# Nanobody mutations at the zeta toxin interface

The target is a bacterial zeta toxin.

Target sequence: MDGEFIRLEAKRYARSNRKNYVKKFILDESISENPIAIFMGGSPGAGKTETSKGFIDHSLRSGVVISRIDPDEIRNTLPGYTGDNSSLFQHASSLAASNLILHCIKHKNNFLFDSTLSNYESIRNDILKCIDNGFSLVIIYVHQDPIMSYKFTKERRELDRRHITKEVFINSLFKSLESVKKLHVEFNSNISFFVIHKDILKDSAKPYFGFDKIDRYIRIEYSKDELRKVLD

Starting nanobody, numbered sequentially along the chain: EVQLVESGGGLVQPGGSLRLSCVGSGRIPGIHIMGWYRQAPGQEPEFLARIGLVALIDYADSVKGRFTISRDLAKSTVYLQMDYLKPEDTAVYYCNAYNNATGEEAWGQGTQVTVSS

Computed backbone of the complex, before any changes:
């Protein structure tokens, strides 16, 4: 099957099925007079999915329903996706996720966007729309040791058949960190920033709070070149 | 401006339980971090617990496992469930609202908790 054809068909499917994706992923009960938008950040394999699902489950027990938007779950629904061909589906899954975000903004759904936060301009535009529509804005950055995060991406590849190369991992890690720092500088008076510091060896996930402290808790101790040498 | 009012304090025997409430005037935005502190006579204020949104929770080691913070966003209310109370828990308990985006802070007037036989 021609890769160009698959890519175009995935985009067409995402456009044609907007209402079905709303029905599948967006909860009517997440509509709120005081809506909250949560954007996840962090490297691939940092534990964002586990953290976001745990947060949503805990929020539900507290009476707050939040719709979760995950481009990876959308990608799994796209015709022709096998896991090994994930790059062909990037644009289609991003388009579908963007449509879901716009739906939530229009209808005042509480939502969480579970991504790496590596596309600064796209996220910035979504944030501006949320501000214009009266959303309380939150960024949750999940920090994990990069060596452990990369190891988890390899283990996930074996279980979920999702491939990520060393170079894509490194670039995603640094772009996610760069994006969250830029957003912090630009939006520190509009967005509440939280860092979840995960340590899988201690089975811990410690939240850090603070308007001024995000840089203290988000630090990569390696350069890109150092990571290229130490990651398997 | 957010105004906070604590309630639920009182006299309790060692090993007992109390539930403190803190109600905000008007709507407290979800981005505020709500917290509990206490101060005994002659002591510095002590951080106890804080909650961001409804699920980002941090406890001081001294109360972890005995105290539980929770929050009802719709009612602009934060709670502190205190179990297995000890005489050293005797203090005035204060609610705090901290705007994590701007750094602005509000404090309640406090509620007395006394743990005594």

Every structure here was predicted and every outcome scored from those models, so nothing was measured.

## 1. Leu53 to Val

Mutating Leu53 to Val in CDR2 greatly reduced predicted binding. The leucine had rested against the target's Ile36, Ile38, Phe55 and Val138, while the variant could not be placed reliably. Valine is also hydrophobic, but it may have been too short to fill this patch.

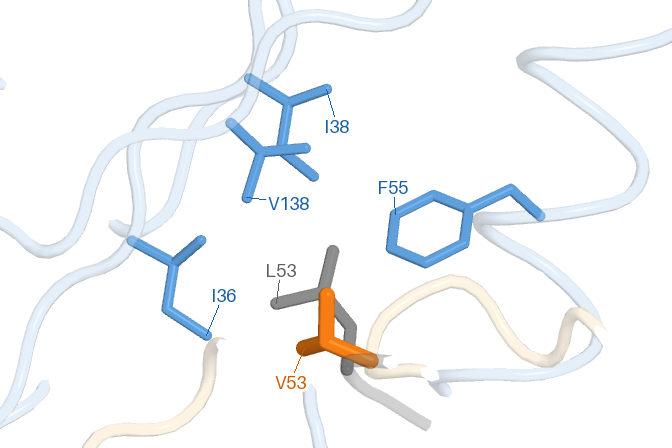
Leu53 to Val near target Ile36, Ile38, Phe55 and Val138, with the old side chain gray, the new one orange and target residues blue. In every panel, a dashed line is a polar contact in that particular model; the text follows the consensus of the predictions, so the two can differ.

## 2. Asn100 to Phe

With CDR3's Asn100 changed to Phe, the modelled interface deteriorated sharply. The asparagine had hydrogen-bonded to the target's Ser192 and to the backbone of Phe193, Gly210 and Phe211. No dependable pose emerged, plausibly because a bulky ring cannot satisfy those polar groups.

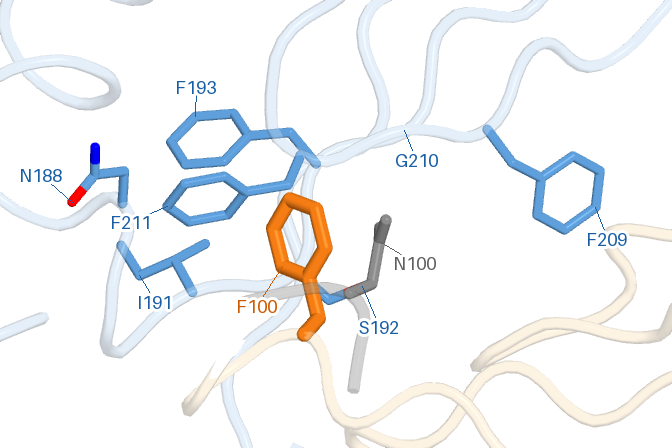
Asn100 to Phe, laid onto the earlier pose, near target Ser192, Phe193, Gly210 and Phe211.

## 3. Asn100 to Ser

Asn100 to Ser came out behind in the prediction. Serine kept the hydrogen bond to target Ser192 but lost those to the target's backbone, and new contacts elsewhere did not compensate. Polarity alone seemed insufficient, as a hydroxyl lacks the reach of asparagine's amide.

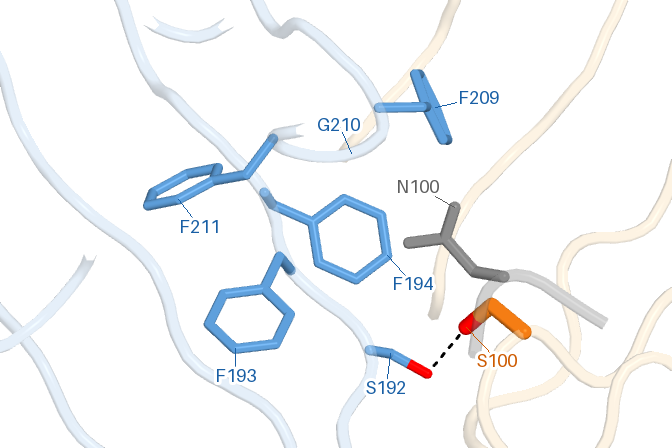
Asn100 to Ser near target Ser192, Phe193, Gly210 and Phe211.

## 4. Ile51 to Phe

Ile51 to Phe, in CDR2, was far inferior by the score. Isoleucine had only grazed target Phe209, so lost contacts did not explain why the variant's placement became uncertain. The ring may have disturbed the nanobody's own packing beneath the loop.

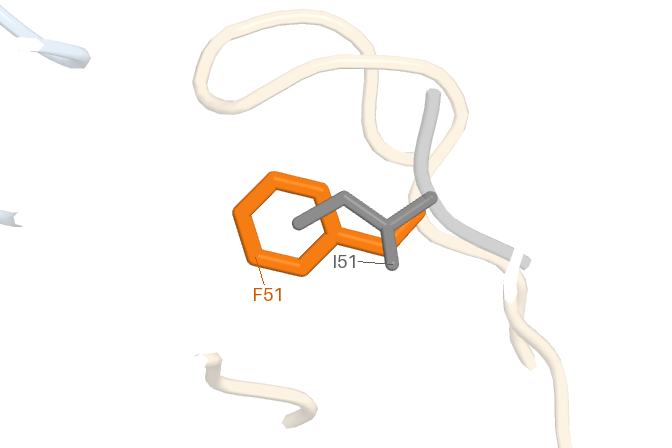
Ile51 to Phe, with no target residue close enough to draw.

## 5. Leu56 to Ser

Replacing CDR2's Leu56 with Ser was predicted to diminish binding severely. Leucine had nestled among the target's Phe55, Phe194 and Phe209, and the variant yielded no trustworthy complex. A small polar side chain was probably a poor partner for those rings.

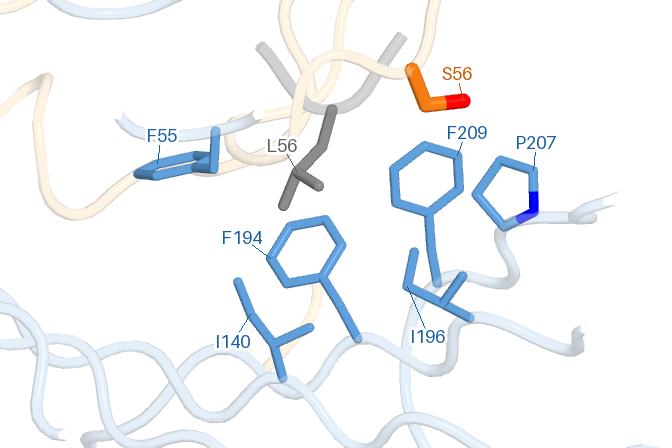
Leu56 to Ser near target Phe55, Phe194 and Phe209.

## 6. Ile31 to Ala

Ile31 to Ala, in CDR1, left predicted binding essentially unchanged. Packing against target Ser136 and Ser192 gave way to a backbone hydrogen bond with Ser192, while the nanobody's Asn100 lost its bond to that serine. The isoleucine side chain appeared dispensable, but the starting design remained the running best.

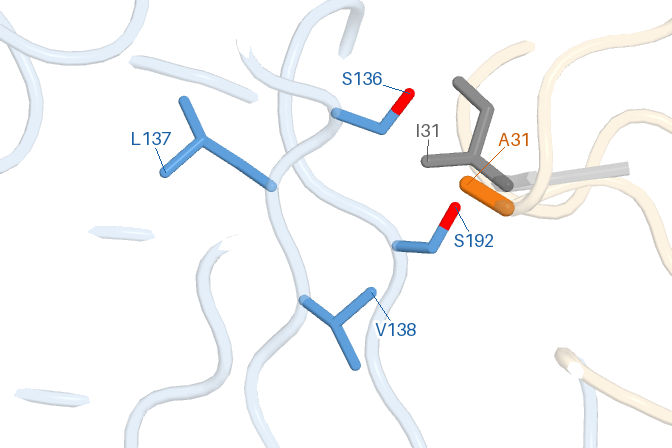
Ile31 to Ala near target Ser136 and Ser192.

## 7. Gly52 to Phe

Gly52 to Phe, in CDR2, greatly improved predicted binding. Glycine had scarcely reached target Phe194 and Phe209, whereas the ring lay against both, as well as Phe55 and Val138. Filling this hydrophobic gap apparently outweighed the loss of the hydrogen bond from the nanobody's Arg27 to target Asn34. This variant became the running best.

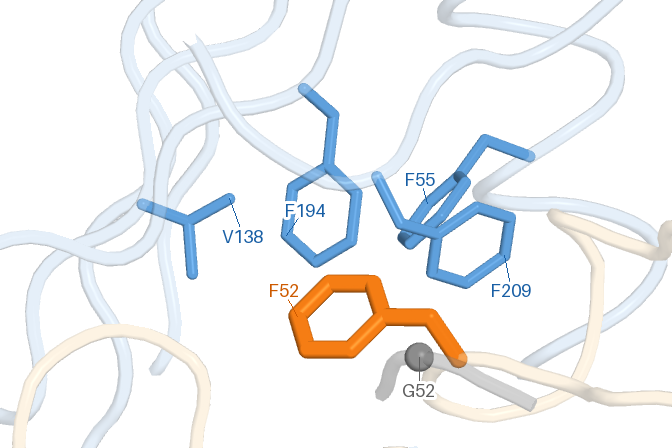
Gly52 to Phe near target Phe55, Val138, Phe194 and Phe209.

## 8. His32 to Tyr

On the Phe52 background, CDR1's His32 to Tyr came out level in the prediction. Neither side chain made steady contact with the target, which likely explained the indifference. The mutation was not kept.

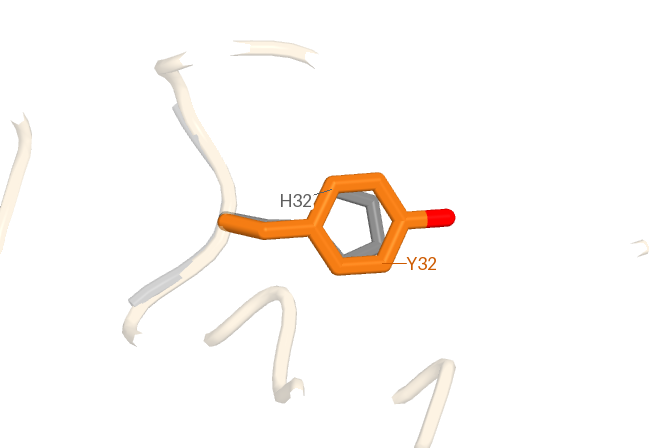
His32 to Tyr, with no target residue close enough to draw.

## 9. Leu56 to Ile

The score hardly moved for Leu56 to Ile. Isoleucine retained leucine's contacts with target Phe55, Phe194 and Ile196 and added Ile140, Pro207 and Phe209, while the nanobody's Phe52 lost touch with Phe209. Either branched hydrophobic residue seemed to fill the space adequately, and leucine stayed.

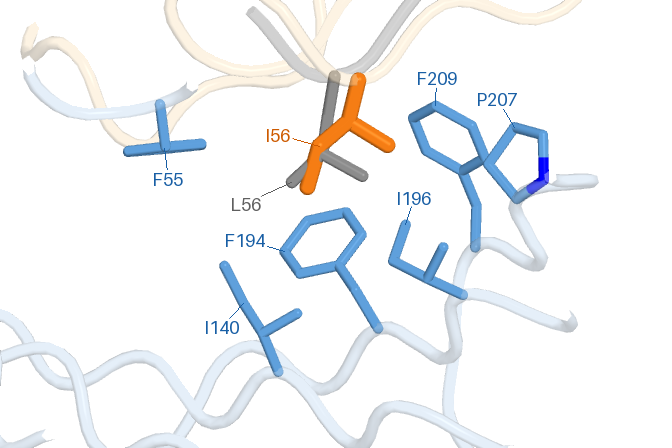
Leu56 to Ile near target Phe55, Ile140, Phe194, Ile196, Pro207 and Phe209.

## 10. Phe52 to Leu

Phe52 to Leu fell far behind the running best in the prediction. Leucine still met target Phe194 and Phe209 but no longer Phe55 or Val138, and the return of the nanobody's Arg27 bond to Asn34 did not rescue it. Taken with the glycine result, this suggested that the gap needed a side chain as broad as the aromatic ring.

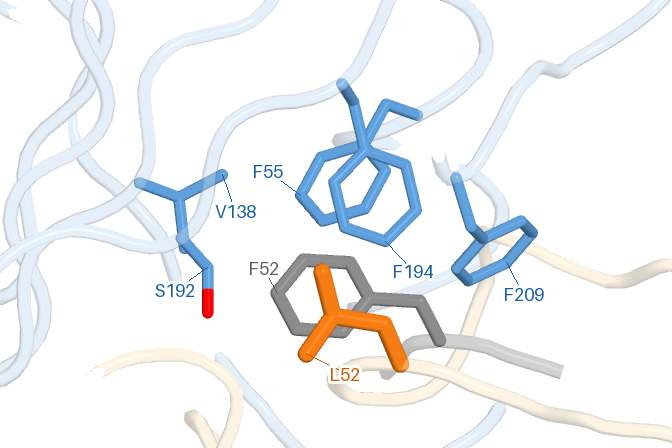
Phe52 to Leu near target Phe55, Val138, Phe194 and Phe209.

## 11. Ala55 to Met

Ala55 to Met, in CDR2, was predicted to boost binding. Alanine had touched Phe55 and His58 on a target helix, and methionine lay along Gly54 and Phe55. The nanobody's framework residues Leu73 and Ala74 also gained backbone hydrogen bonds to target Ser62. Better coverage of the helix, these bonds, or both may have helped. Met55 joined Phe52 in the running best.

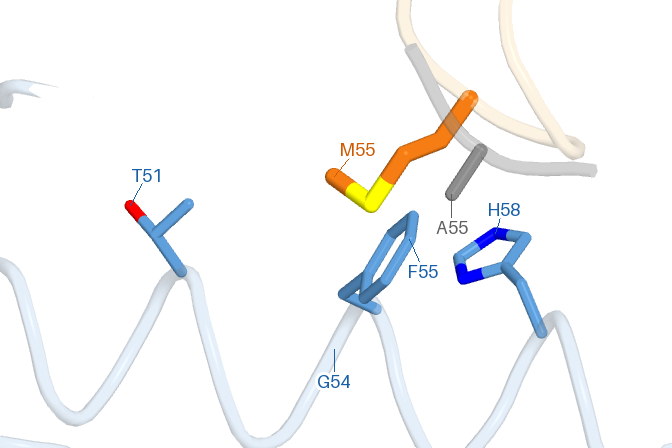
Ala55 to Met near target Gly54, Phe55 and His58.

## 12. Asn99 to Phe

Predicted binding was heavily reduced when CDR3's Asn99 became Phe. Both residues merely brushed target Ser192, so the contacts offered no explanation. Asparagine might have supported the loop shape that positioned the neighbouring Asn100.

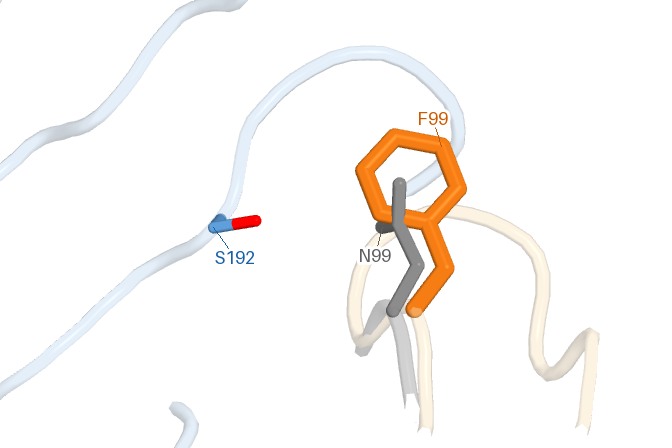
Asn99 to Phe near target Ser192.

## 13. Gly30 to Met

The modelled interface improved with Gly30 to Met in CDR1. Glycine had only skimmed target Ile36, while methionine settled against Ile36 and Val64, and the nanobody's Ile31 traded its Ile36 contact for Ser192. The flexible nonpolar chain probably covered hydrophobic surface beyond glycine's reach. Met30 was carried into the running best.

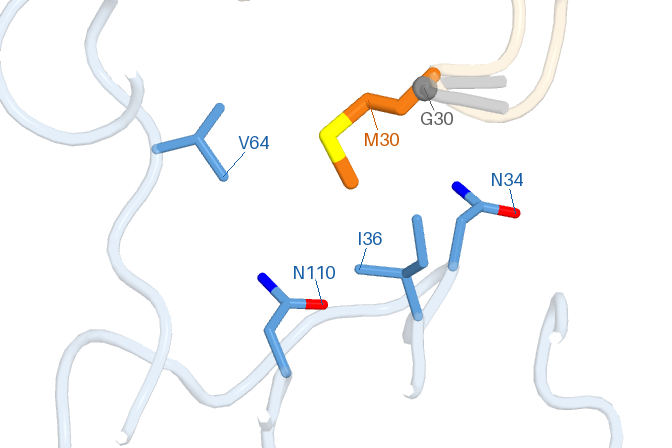
Gly30 to Met near target Ile36 and Val64.

## 14. Leu56 to Pro

Leu56 to Pro proved markedly inferior by the score. Proline kept contact with target Phe55, Ile196 and Pro207 but lost Phe194, and the nanobody's Met55 moved from target Phe55 to Phe194 and Ile196. The short, rigid ring probably underfilled the site and may have distorted CDR2.

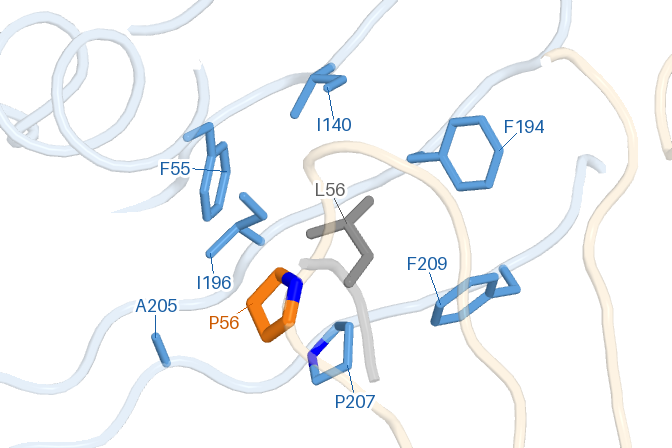
Leu56 to Pro near target Phe55, Phe194, Ile196 and Pro207.

## 15. Met55 to Leu

Changing Met55 to Leu made no real difference to predicted binding. In the running best, methionine touched target Gly54, Phe55 and His58, while leucine met only Phe55. This suggested that nonpolar bulk beyond alanine mattered more than methionine's particular contacts. Methionine was retained.

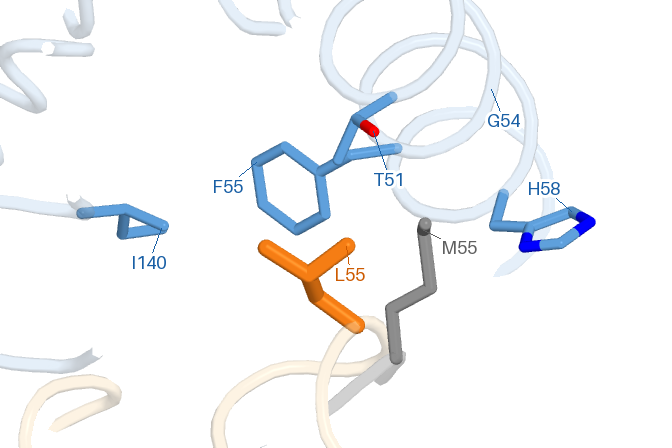
Met55 to Leu near target Gly54, Phe55 and His58.

## The best design and what the target wants

The best design carried Gly30 to Met, Gly52 to Phe and Ala55 to Met. It came out far ahead of the start in the prediction, with a confidently modelled interface.

Final sequence: EVQLVESGGGLVQPGGSLRLSCVGSGRIPMIHIMGWYRQAPGQEPEFLARIFLVMLIDYADSVKGRFTISRDLAKSTVYLQMDYLKPEDTAVYYCNAYNNATGEEAWGQGTQVTVSS

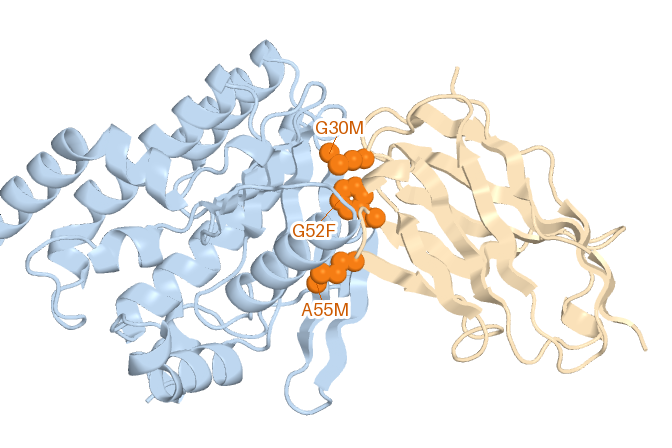
The final complex, with the target pale blue, the nanobody pale orange and the side chains that differ from the start as orange spheres.

The predictions favored a hydrophobic CDR2 fitted to the surface around the target's Phe55, Val138, Phe194 and Ile196. On the nanobody, that meant Phe at 52, Leu at 53, Met or Leu at 55, and Leu or Ile at 56. At the edges, they favored Met30 against target Ile36 and Val64, and an amide at 100, where asparagine still bonded to target Ser192 and the Phe193 backbone in the final model. Nanobody positions 31 and 32 tolerated the mutations tried.

The models disfavored smaller side chains at nanobody positions 52 and 53, Ser or Pro at 56, and Ser or Phe at 100. They also disfavored Phe at 51 and 99, although the original residues there hardly met the target. Added bulk was predicted to help only where it replaced a very small residue facing nonpolar target surface.